# Substitutions in a minibinder against a Sphingobium MarR regulator

The target is a MarR family transcriptional regulator from Sphingobium.

Target sequence: MPLSEPKRALAHKMAPVARAWRQLADSMLAEFGVSNSTAWCLIHIDRLGGEVRQSELAESLDIAQPSLVRTLDQVQAGGLVQRTPHPDDKRSNIISLTPTGQELVGRIEGKLDALRVELLTDVPEQAIEVAVWLLDLLSLRIAEKRSAL

Starting binder sequence: MSDEERRKKLKKIYHLARYIFSRYGKKISTSLRREILDLQFELILAIYNDDEDVTEEEYEKLVNQFKKIFEKVLNEIGFNEKLYKQYKEALK

The predicted pose of the binder on its target:
């Protein structure tokens, strides 16, 4: 049986590369005058459709609820989001972008998109598409593994 | 239809399969999500095969697989007019 050398290489590279990409993205967010936690909070609300349950947002950001609450307090005080009670579960809040928040995240996403284009310059489209496919497969398998535990 | 045209059409189907997985994946069964990923990989292999043309037989096989998967998607999420229009457009 062939060794899993490419599988080991993939596993060893995933976290450092994701961390380095995130650090580079974070350095680019300073120009928008908000904390990194604020910027990523807005990005994830937008990614989830512009309205999202607070619990889903915490899951998307991969942070604990108390950390999210602190960030949401600051983001709301800045006029960037609103919280409203969920119509079917009064204990739950719906988080949505204000018009100011939508405008800011649009500018942030434009900057991040430019970074992605630059980092992937001259990469063959097939390589990108195989990588996306592989990440989707791994995400599914990880989710299945977690639910079986 | 030429090899180039077959690949172009398969690419439209591939992108719609990715869109379905991303947009509707949480609303469909794990089994169907696996089928979509398997089809995506077969599409990548056909679209980017530098050694062989995409034959009419291979094209028809992949298109028919996508049609069956799409029917299953609508069965699981219910009829969605916007998605159905995208499906018809991708098959043009």
């Amino acid at each position: 049986m062939p060794l899993s050398e490419p599988k080991r290489a993939l596993a060893h590279k995933m976290a450092p590369v994701a961390r380095a990409w995130r650090q580079l993205a974070d350095s680019m967010l300073a120009e928008f005058g908000v904390s990194n936690s604020t910027a990523w909070c807005l990005i994830h609300i937008d990614r989830l459709g512009g309205e999202v349950r607070q619990s889903e947002l915490a899951e998307s950001l991969d942070i604990a609820q108390p950390s999210l609450v602190r960030t949401l307090d600051q983001v709301q005080a800045g006029g960037l989001v609103q919280r409203t009670p969920h119509p079917d579960d009064k204990r739950s809040n719906i988080i949505s972008l204000t018009p100011t928040g939508q405008e800011l995240v649009g500018r942030i996403e434009g900057k991040l998109d430019a970074l992605r284009v630059e980092l992937l310059t001259d990469v063959p489209e097939q390589a990108i598409e195989v990588a996306v496919w592989l990440l989707d497969l791994l995400s599914l398998r990880i989710a299945e593994k977690r639910s079986a535990l | 239809m030429s090899d180039e045209e077959r690949r172009k059409k398969l690419k439209k189907i591939y992108h719609l399969a990715r869109y379905i997985f991303s947009r509707y994946g949480k609303k469909i069964s794990t089994s169907l999500r696996r089928e979509i990923l398997d089809l995506q990989f077969e599409l990548i292999l056909a679209i980017y095969n530098d050694d062989e043309d995409v034959t009419e037989e291979e094209y028809e096989k992949l298109v028919n697989q996508f049609k069956k998967i799409f029917e299953k998607v609508l069965n699981e999420i219910g009829f969605n007019e916007k998605l159905y229009k995208q499906y018809k457009e991708a098959l043009k």

Binding was never measured here: every structure and outcome below is a computational prediction.

## Round 1: arginine 33 to glutamine, arginine 34 to lysine, leucine 37 to isoleucine

All three positions lie on the binder's second helix. Both arginines rest against target Leu140, and Arg34 forms a salt bridge with target Glu144. Leu37 touches target Trp133, Asp136 and Leu137, with a backbone hydrogen bond to Trp133.

The modelled interaction gets weaker, so the starting design remains the parent sequence, the one on which further substitutions are made. The contacts all survive, and Ile37 even adds target Leu140, so they do not explain the decline.

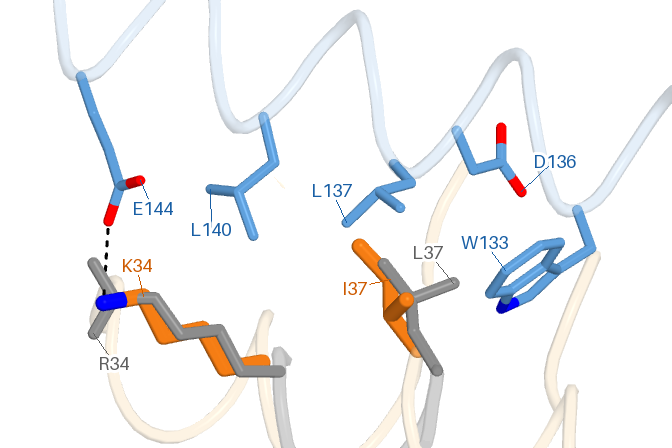
Leucine 37 to isoleucine and arginine 34 to lysine near target Trp133, Leu140 and Glu144, with old side chains gray, new ones orange and target residues blue. The close-ups each come from a single predicted structure, whose polar contacts are dashed; the text counts only contacts that most of the models share.

## Round 2: phenylalanine 21 to tyrosine, arginine 33 to methionine, leucine 37 to phenylalanine

Phe21, on the binder's first helix, lies against target Asp136, which Leu37 also touches. Arg33 meets target Leu140.

This variant is predicted to bind far worse, and no reliable complex emerges. A ring at position 37 may crowd the target helix, although either accompanying substitution could contribute.

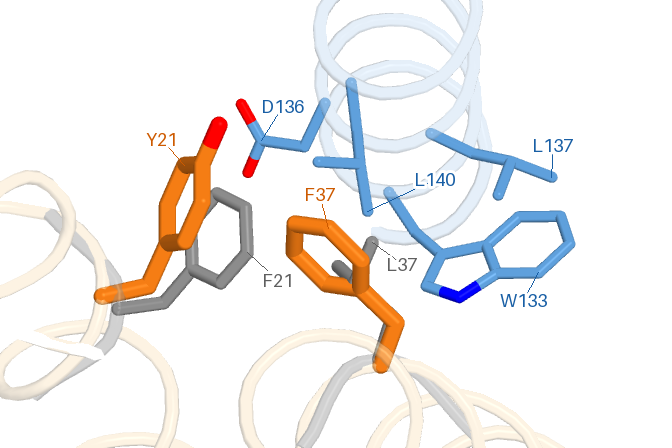
Leucine 37 to phenylalanine and phenylalanine 21 to tyrosine, overlaid on the parent's pose near target Trp133, Asp136 and Leu140.

## Round 3: arginine 34 to tryptophan, glutamine 40 to tyrosine

Arg34 pairs with target Glu144, while Gln40, further along the second helix, only grazes target Trp133.

The modelled interaction gets much weaker, leaving the binder's placement uncertain. Tryptophan cannot form a salt bridge, and two new aromatic side chains may be hard to accommodate.

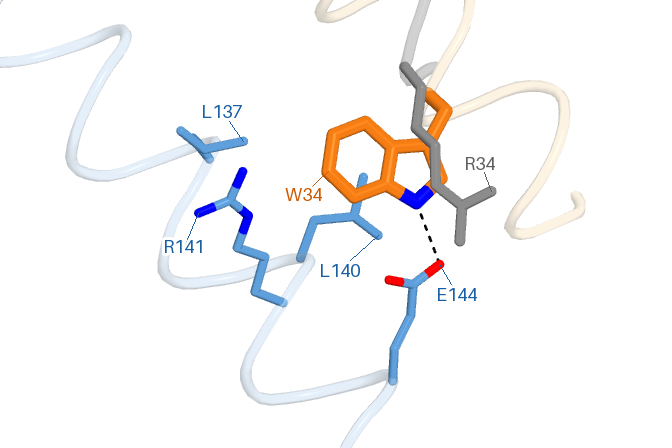
Arginine 34 to tryptophan, with target Leu137, Leu140, Arg141 and Glu144.

## Round 4: threonine 30 to asparagine, arginine 34 to glycine

Thr30 and Arg34 sit a turn apart on the second helix, both contacting target Glu144.

Predicted binding is worse. Asn30 touches target Leu140 and Glu144, but Gly34 loses the salt bridge and scarcely reaches Leu140. Further away, binder Ile44 loses target Val130. Glycine both removes the charge and tends to destabilize helices, either of which could matter.

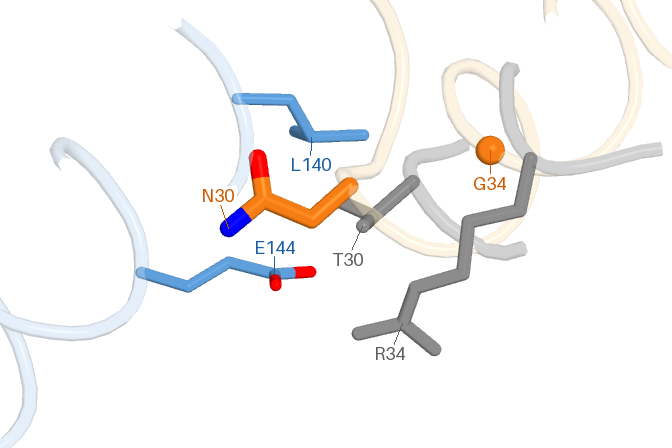
Threonine 30 to asparagine and arginine 34 to glycine beside target Leu140 and Glu144.

## Round 5: phenylalanine 21 to tyrosine, leucine 37 to methionine, phenylalanine 41 to arginine

Phe21 and Leu37 share target Asp136. Phe41, on the second helix, rests against target Trp133.

The combination is predicted to bind much worse and finds no convincing position on the target. Replacing an aromatic ring with a charged, flexible chain beside Trp133 is one plausible cause among the three.

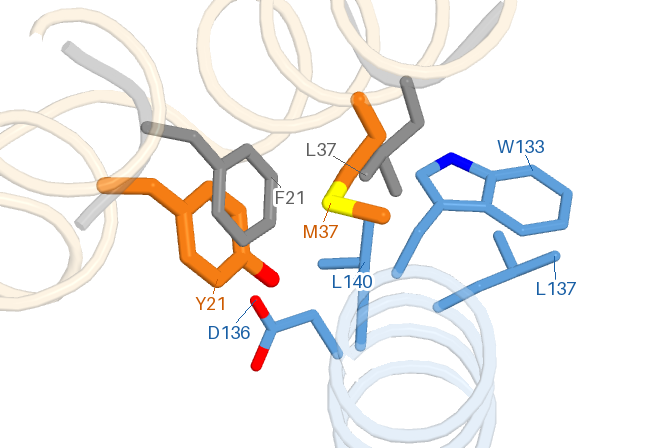
Leucine 37 to methionine and phenylalanine 21 to tyrosine near target Trp133, Asp136, Leu137 and Leu140.

## Round 6: arginine 18 to lysine, isoleucine 44 to tryptophan

Arg18, on the first helix, touches target Val132. Ile44, on the second, fits against target Glu129 and Val130.

The modelled interaction gets far weaker, with no dependable binding arrangement. Lysine preserves the charge at 18, so suspicion falls more on the tryptophan, which may be too large for isoleucine's place.

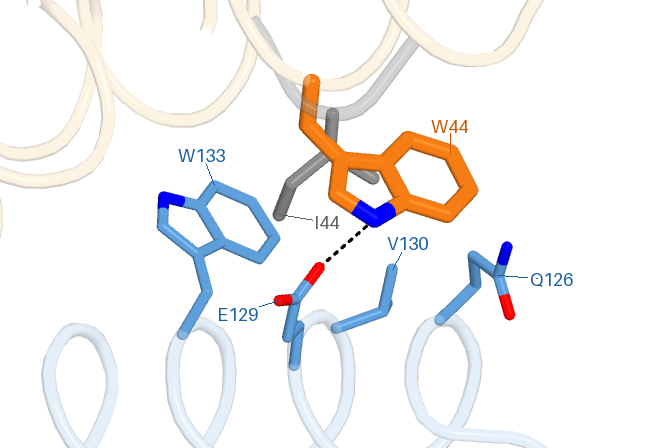
Isoleucine 44 to tryptophan among target Gln126, Glu129, Val130 and Trp133.

## Round 7: lysine 11 to arginine, phenylalanine 21 to leucine

On the first helix, Lys11 has no lasting contact with the target, whereas Phe21 covers target Asp136.

The pair is predicted to bind worse. Arg11 likewise finds no steady partner, and Leu21 only brushes Asp136. The smaller side chain probably falls short of a surface that the ring reaches.

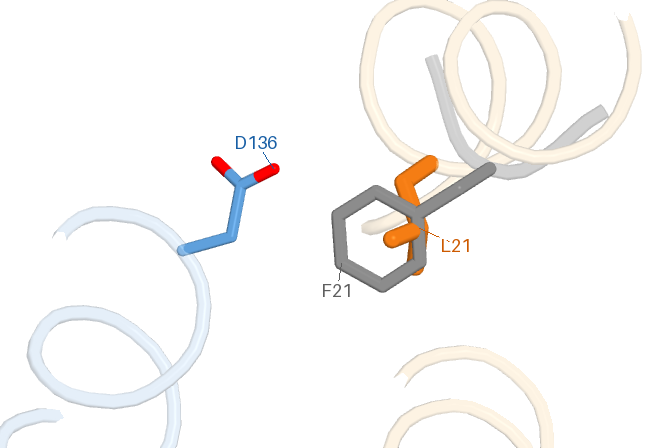
Phenylalanine 21 to leucine opposite target Asp136.

## Round 8: tyrosine 14 to glutamate, threonine 30 to alanine, leucine 37 to phenylalanine

Tyr14, on the first helix, leans on target Glu129. Thr30 touches target Glu144, and Leu37 lies mid-interface by target Trp133.

Predicted binding is far worse, and the model cannot place the binder confidently. Glu14 would bring a negative charge near target Glu129, while Phe37 again risks crowding.

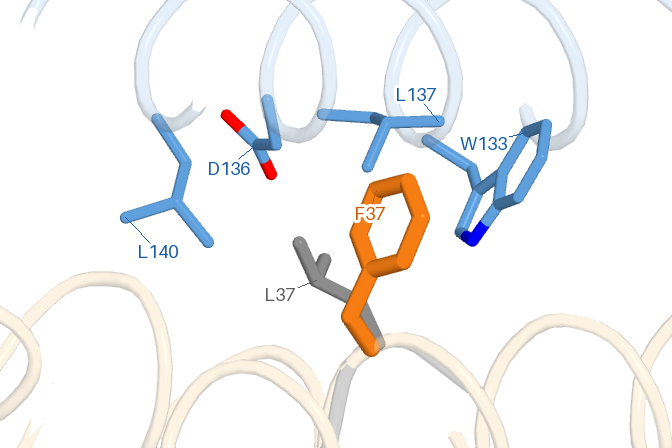
Leucine 37 to phenylalanine, superimposed on the parent's pose by target Trp133, Asp136, Leu137 and Leu140.

## Round 9: arginine 33 to histidine, isoleucine 44 to leucine

In the parent sequence, Arg33 contacts target Leu140, and Ile44 contacts target Glu129 and Val130.

The modelled interaction gets weaker. Both new residues keep the same partners, so the contacts offer no explanation. Leucine branches differently from isoleucine, and a subtle mismatch in shape is possible.

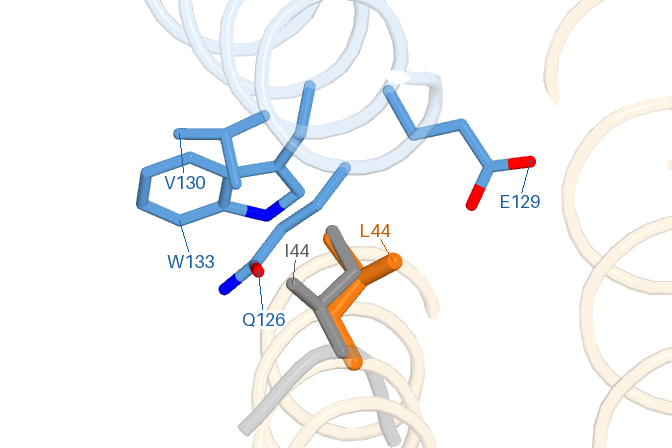
Isoleucine 44 to leucine beside target Gln126, Glu129, Val130 and Trp133.

## Round 10: threonine 30 to arginine, phenylalanine 41 to valine

Thr30 sits against target Glu144, and Phe41 against target Trp133.

This design is predicted to bind far worse and yields no trustworthy complex. Arginine might in principle pair with Glu144, but any such benefit is not enough. Valine may be too small to cover the tryptophan.

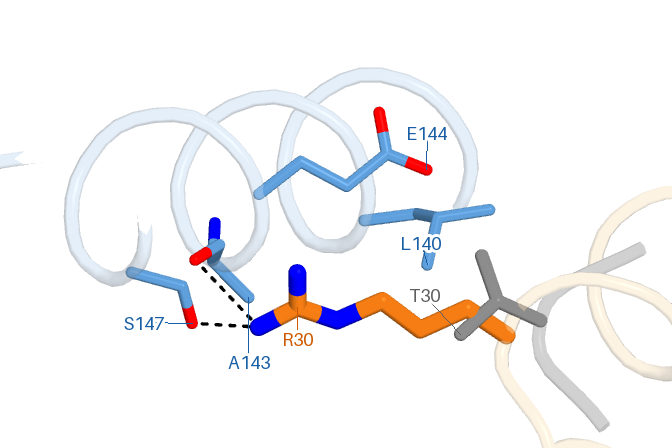
Threonine 30 to arginine near target Leu140, Ala143, Glu144 and Ser147.

## Round 11: arginine 18 to lysine, phenylalanine 21 to threonine, tyrosine 48 to histidine

Arg18 and Phe21 touch target Val132 and Asp136, respectively. Tyr48, at the end of the second helix, lies against target Gln126 and Glu129 and hydrogen-bonds to the latter.

Predicted binding is worse. His48 keeps the hydrogen bond and Gln126 but no longer packs against Glu129. Neither Lys18 nor Thr21 holds a steady contact, suggesting that the first helix needs more reach.

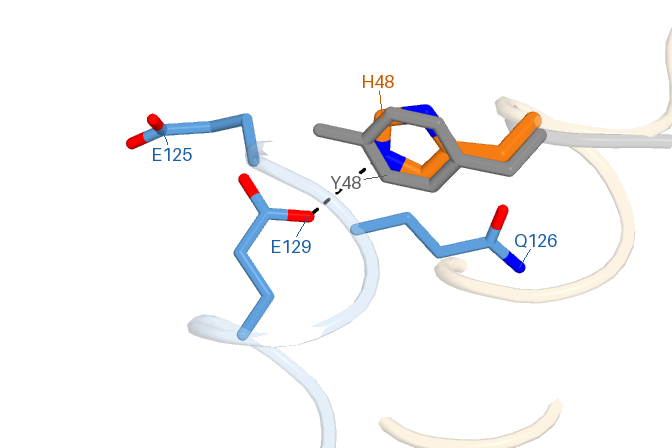
Tyrosine 48 to histidine with target Glu125, Gln126 and Glu129.

## Round 12: histidine 15 to asparagine, leucine 37 to phenylalanine, tyrosine 48 to serine

His15, on the first helix, just grazes target Glu129, which Tyr48 hydrogen-bonds. Leu37 adjoins target Trp133.

The modelled interaction gets much weaker, and no pose is reliable. Serine is probably too short to replace Tyr48. Phe37 has now accompanied three large declines, though never alone.

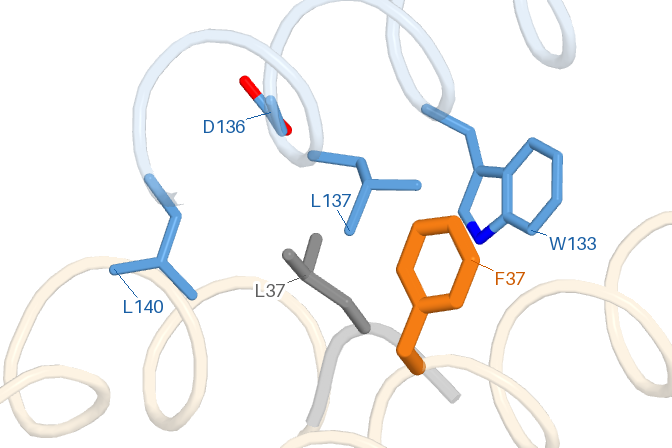
Leucine 37 to phenylalanine against target Trp133, Asp136, Leu137 and Leu140.

## Round 13: tyrosine 14 to leucine, histidine 15 to tyrosine, phenylalanine 41 to tyrosine

Tyr14 packs against target Glu129, His15 hardly reaches it, and Phe41 meets target Trp133.

The modelled interaction gets stronger, and this variant becomes the parent sequence. Leu14 makes only slight contact, while Tyr15 both packs against Glu129 and hydrogen-bonds to it. Tyr41 retains Trp133, and binder Arg18 now forms a salt bridge with Glu129. Better pairing of that carboxylate plausibly helps, but no substitution can be credited individually.

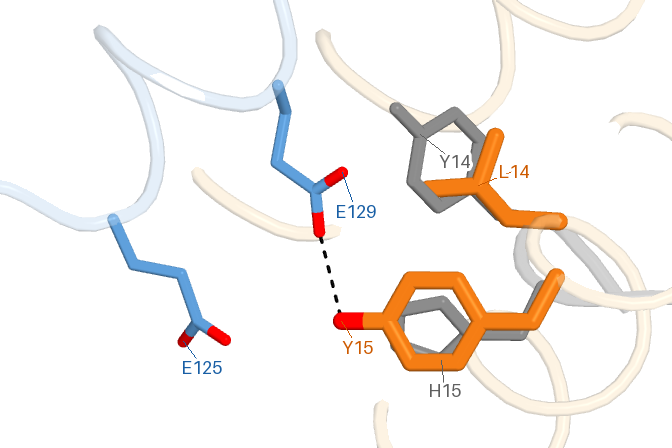
Histidine 15 to tyrosine and tyrosine 14 to leucine near target Glu125 and Glu129.

## Round 14: leucine 14 to tyrosine, tyrosine 41 to leucine

In the new parent sequence, Leu14 skims target Glu129 and Tyr41 lies on target Trp133.

The variant is predicted to bind far worse. The restored Tyr14 packs against and hydrogen-bonds to Glu129, and Leu41 still touches Trp133. However, binder Tyr48 loses its hydrogen bond to Glu129, and binder Arg18 loses target Val132. Tyrosines may be competing for one carboxylate, or position 41 may need its ring.

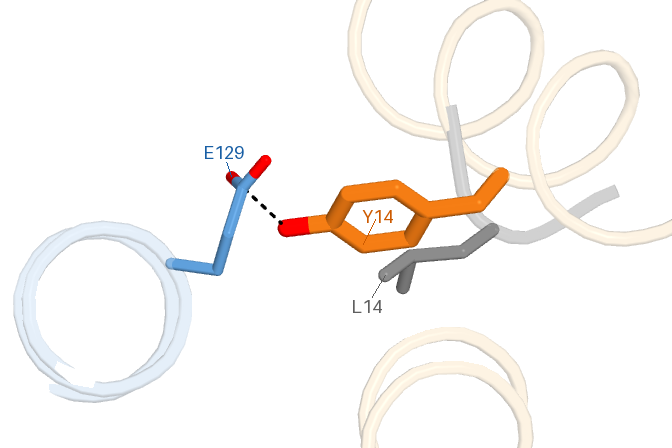
Leucine 14 to tyrosine beside target Glu129.

## Round 15: arginine 18 to tyrosine, leucine 37 to methionine

Arg18 bridges to target Glu129 and touches target Val132. Leu37 now packs against target Asp136, Leu137 and Leu140.

Predicted binding is much worse, with no well-defined complex. Tyrosine forfeits the salt bridge, and methionine's longer chain may fit poorly at 37.

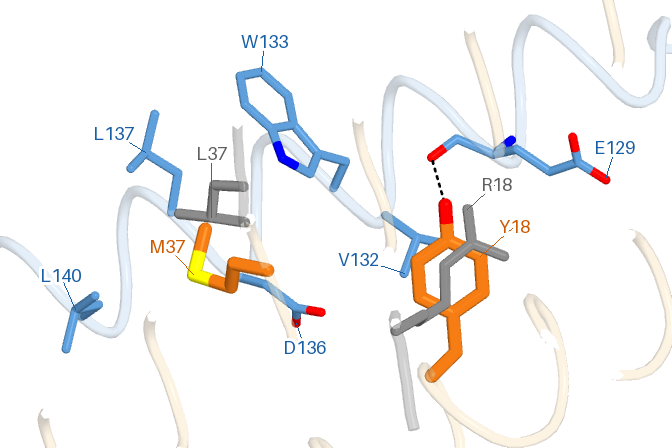
Leucine 37 to methionine and arginine 18 to tyrosine near target Glu129, Val132, Trp133 and Leu137.

## Round 16: arginine 33 to lysine, leucine 37 to alanine

Arg33 and Leu37 both touch target Leu140, and Leu37 also covers target Asp136 and Leu137.

The modelled interaction is essentially unchanged, and the parent sequence is retained. Lys33 still meets Leu140, while Ala37 keeps only the backbone hydrogen bond to target Trp133. Unless lysine compensates, leucine's packing appears dispensable, and position 37 seems to tolerate shrinking better than enlargement.

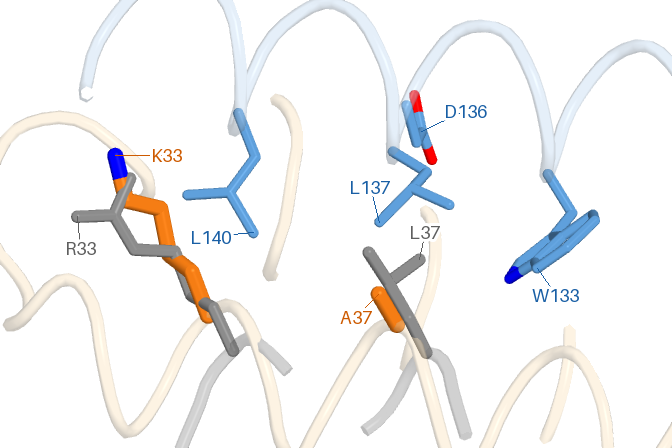
Leucine 37 to alanine and arginine 33 to lysine by target Trp133, Asp136, Leu137 and Leu140.

## Round 17: arginine 33 to asparagine, leucine 45 to methionine

Arg33 rests on target Leu140. Leu45, also on the second helix, has no consistent target contact.

This variant is predicted to bind better, and both substitutions are kept. Asn33 maintains the Leu140 contact, Met45 lightly touches target Gln126 and Val130, and binder Phe21 gains Leu140. A shorter residue at 33 may make room for that ring, though methionine could equally be responsible.

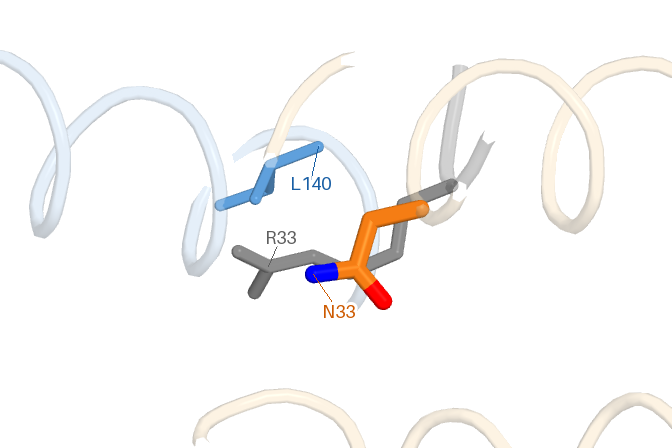
Arginine 33 to asparagine next to target Leu140.

## The resulting design

The best design comes from round 17 and carries Leu14, Tyr15, Asn33, Tyr41 and Met45. It is predicted to bind far better than the starting design, with a confidently modelled interface.

Final binder sequence: MSDEERRKKLKKILYLARYIFSRYGKKISTSLNREILDLQYELIMAIYNDDEDVTEEEYEKLVNQFKKIFEKVLNEIGFNEKLYKQYKEALK

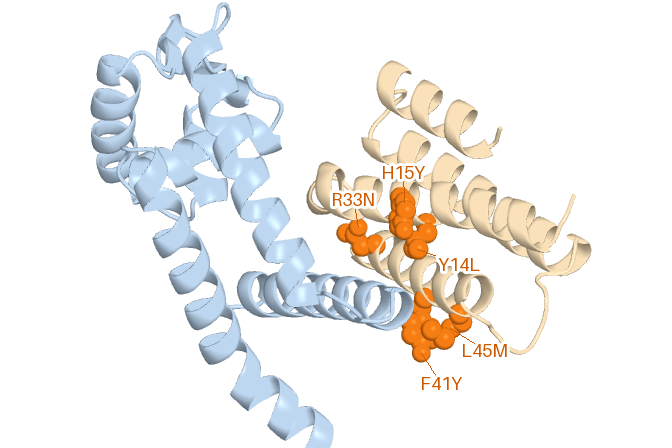
The final complex, with the target pale blue, the binder pale orange and side chains that differ from the start as orange spheres.

## What the predictions favor

The binder mainly covers the target helix running from Glu125 to Glu144. The predictions favor surrounding target Glu129 with hydrogen-bonding tyrosines at binder positions 15 and 48 and an arginine at 18. In the middle, they favor an aromatic ring at 41 against target Trp133, isoleucine at 44 against target Val130, and phenylalanine at 21 over target Asp136 and Leu140. Position 37 suits leucine and appears to tolerate alanine. At the far end, binder Arg34 pairs with target Glu144, supported by binder Thr30, while binder Asn33 meets target Leu140. Binder Lys26 makes a separate salt bridge to target Glu59.

The predictions disfavor larger residues at 37 or 44, smaller ones at 21 or 48, losing the ring at 41, replacing either arginine at 18 or 34, and placing an acid near target Glu129. Because every round combines substitutions, these preferences are inferences from patterns across variants.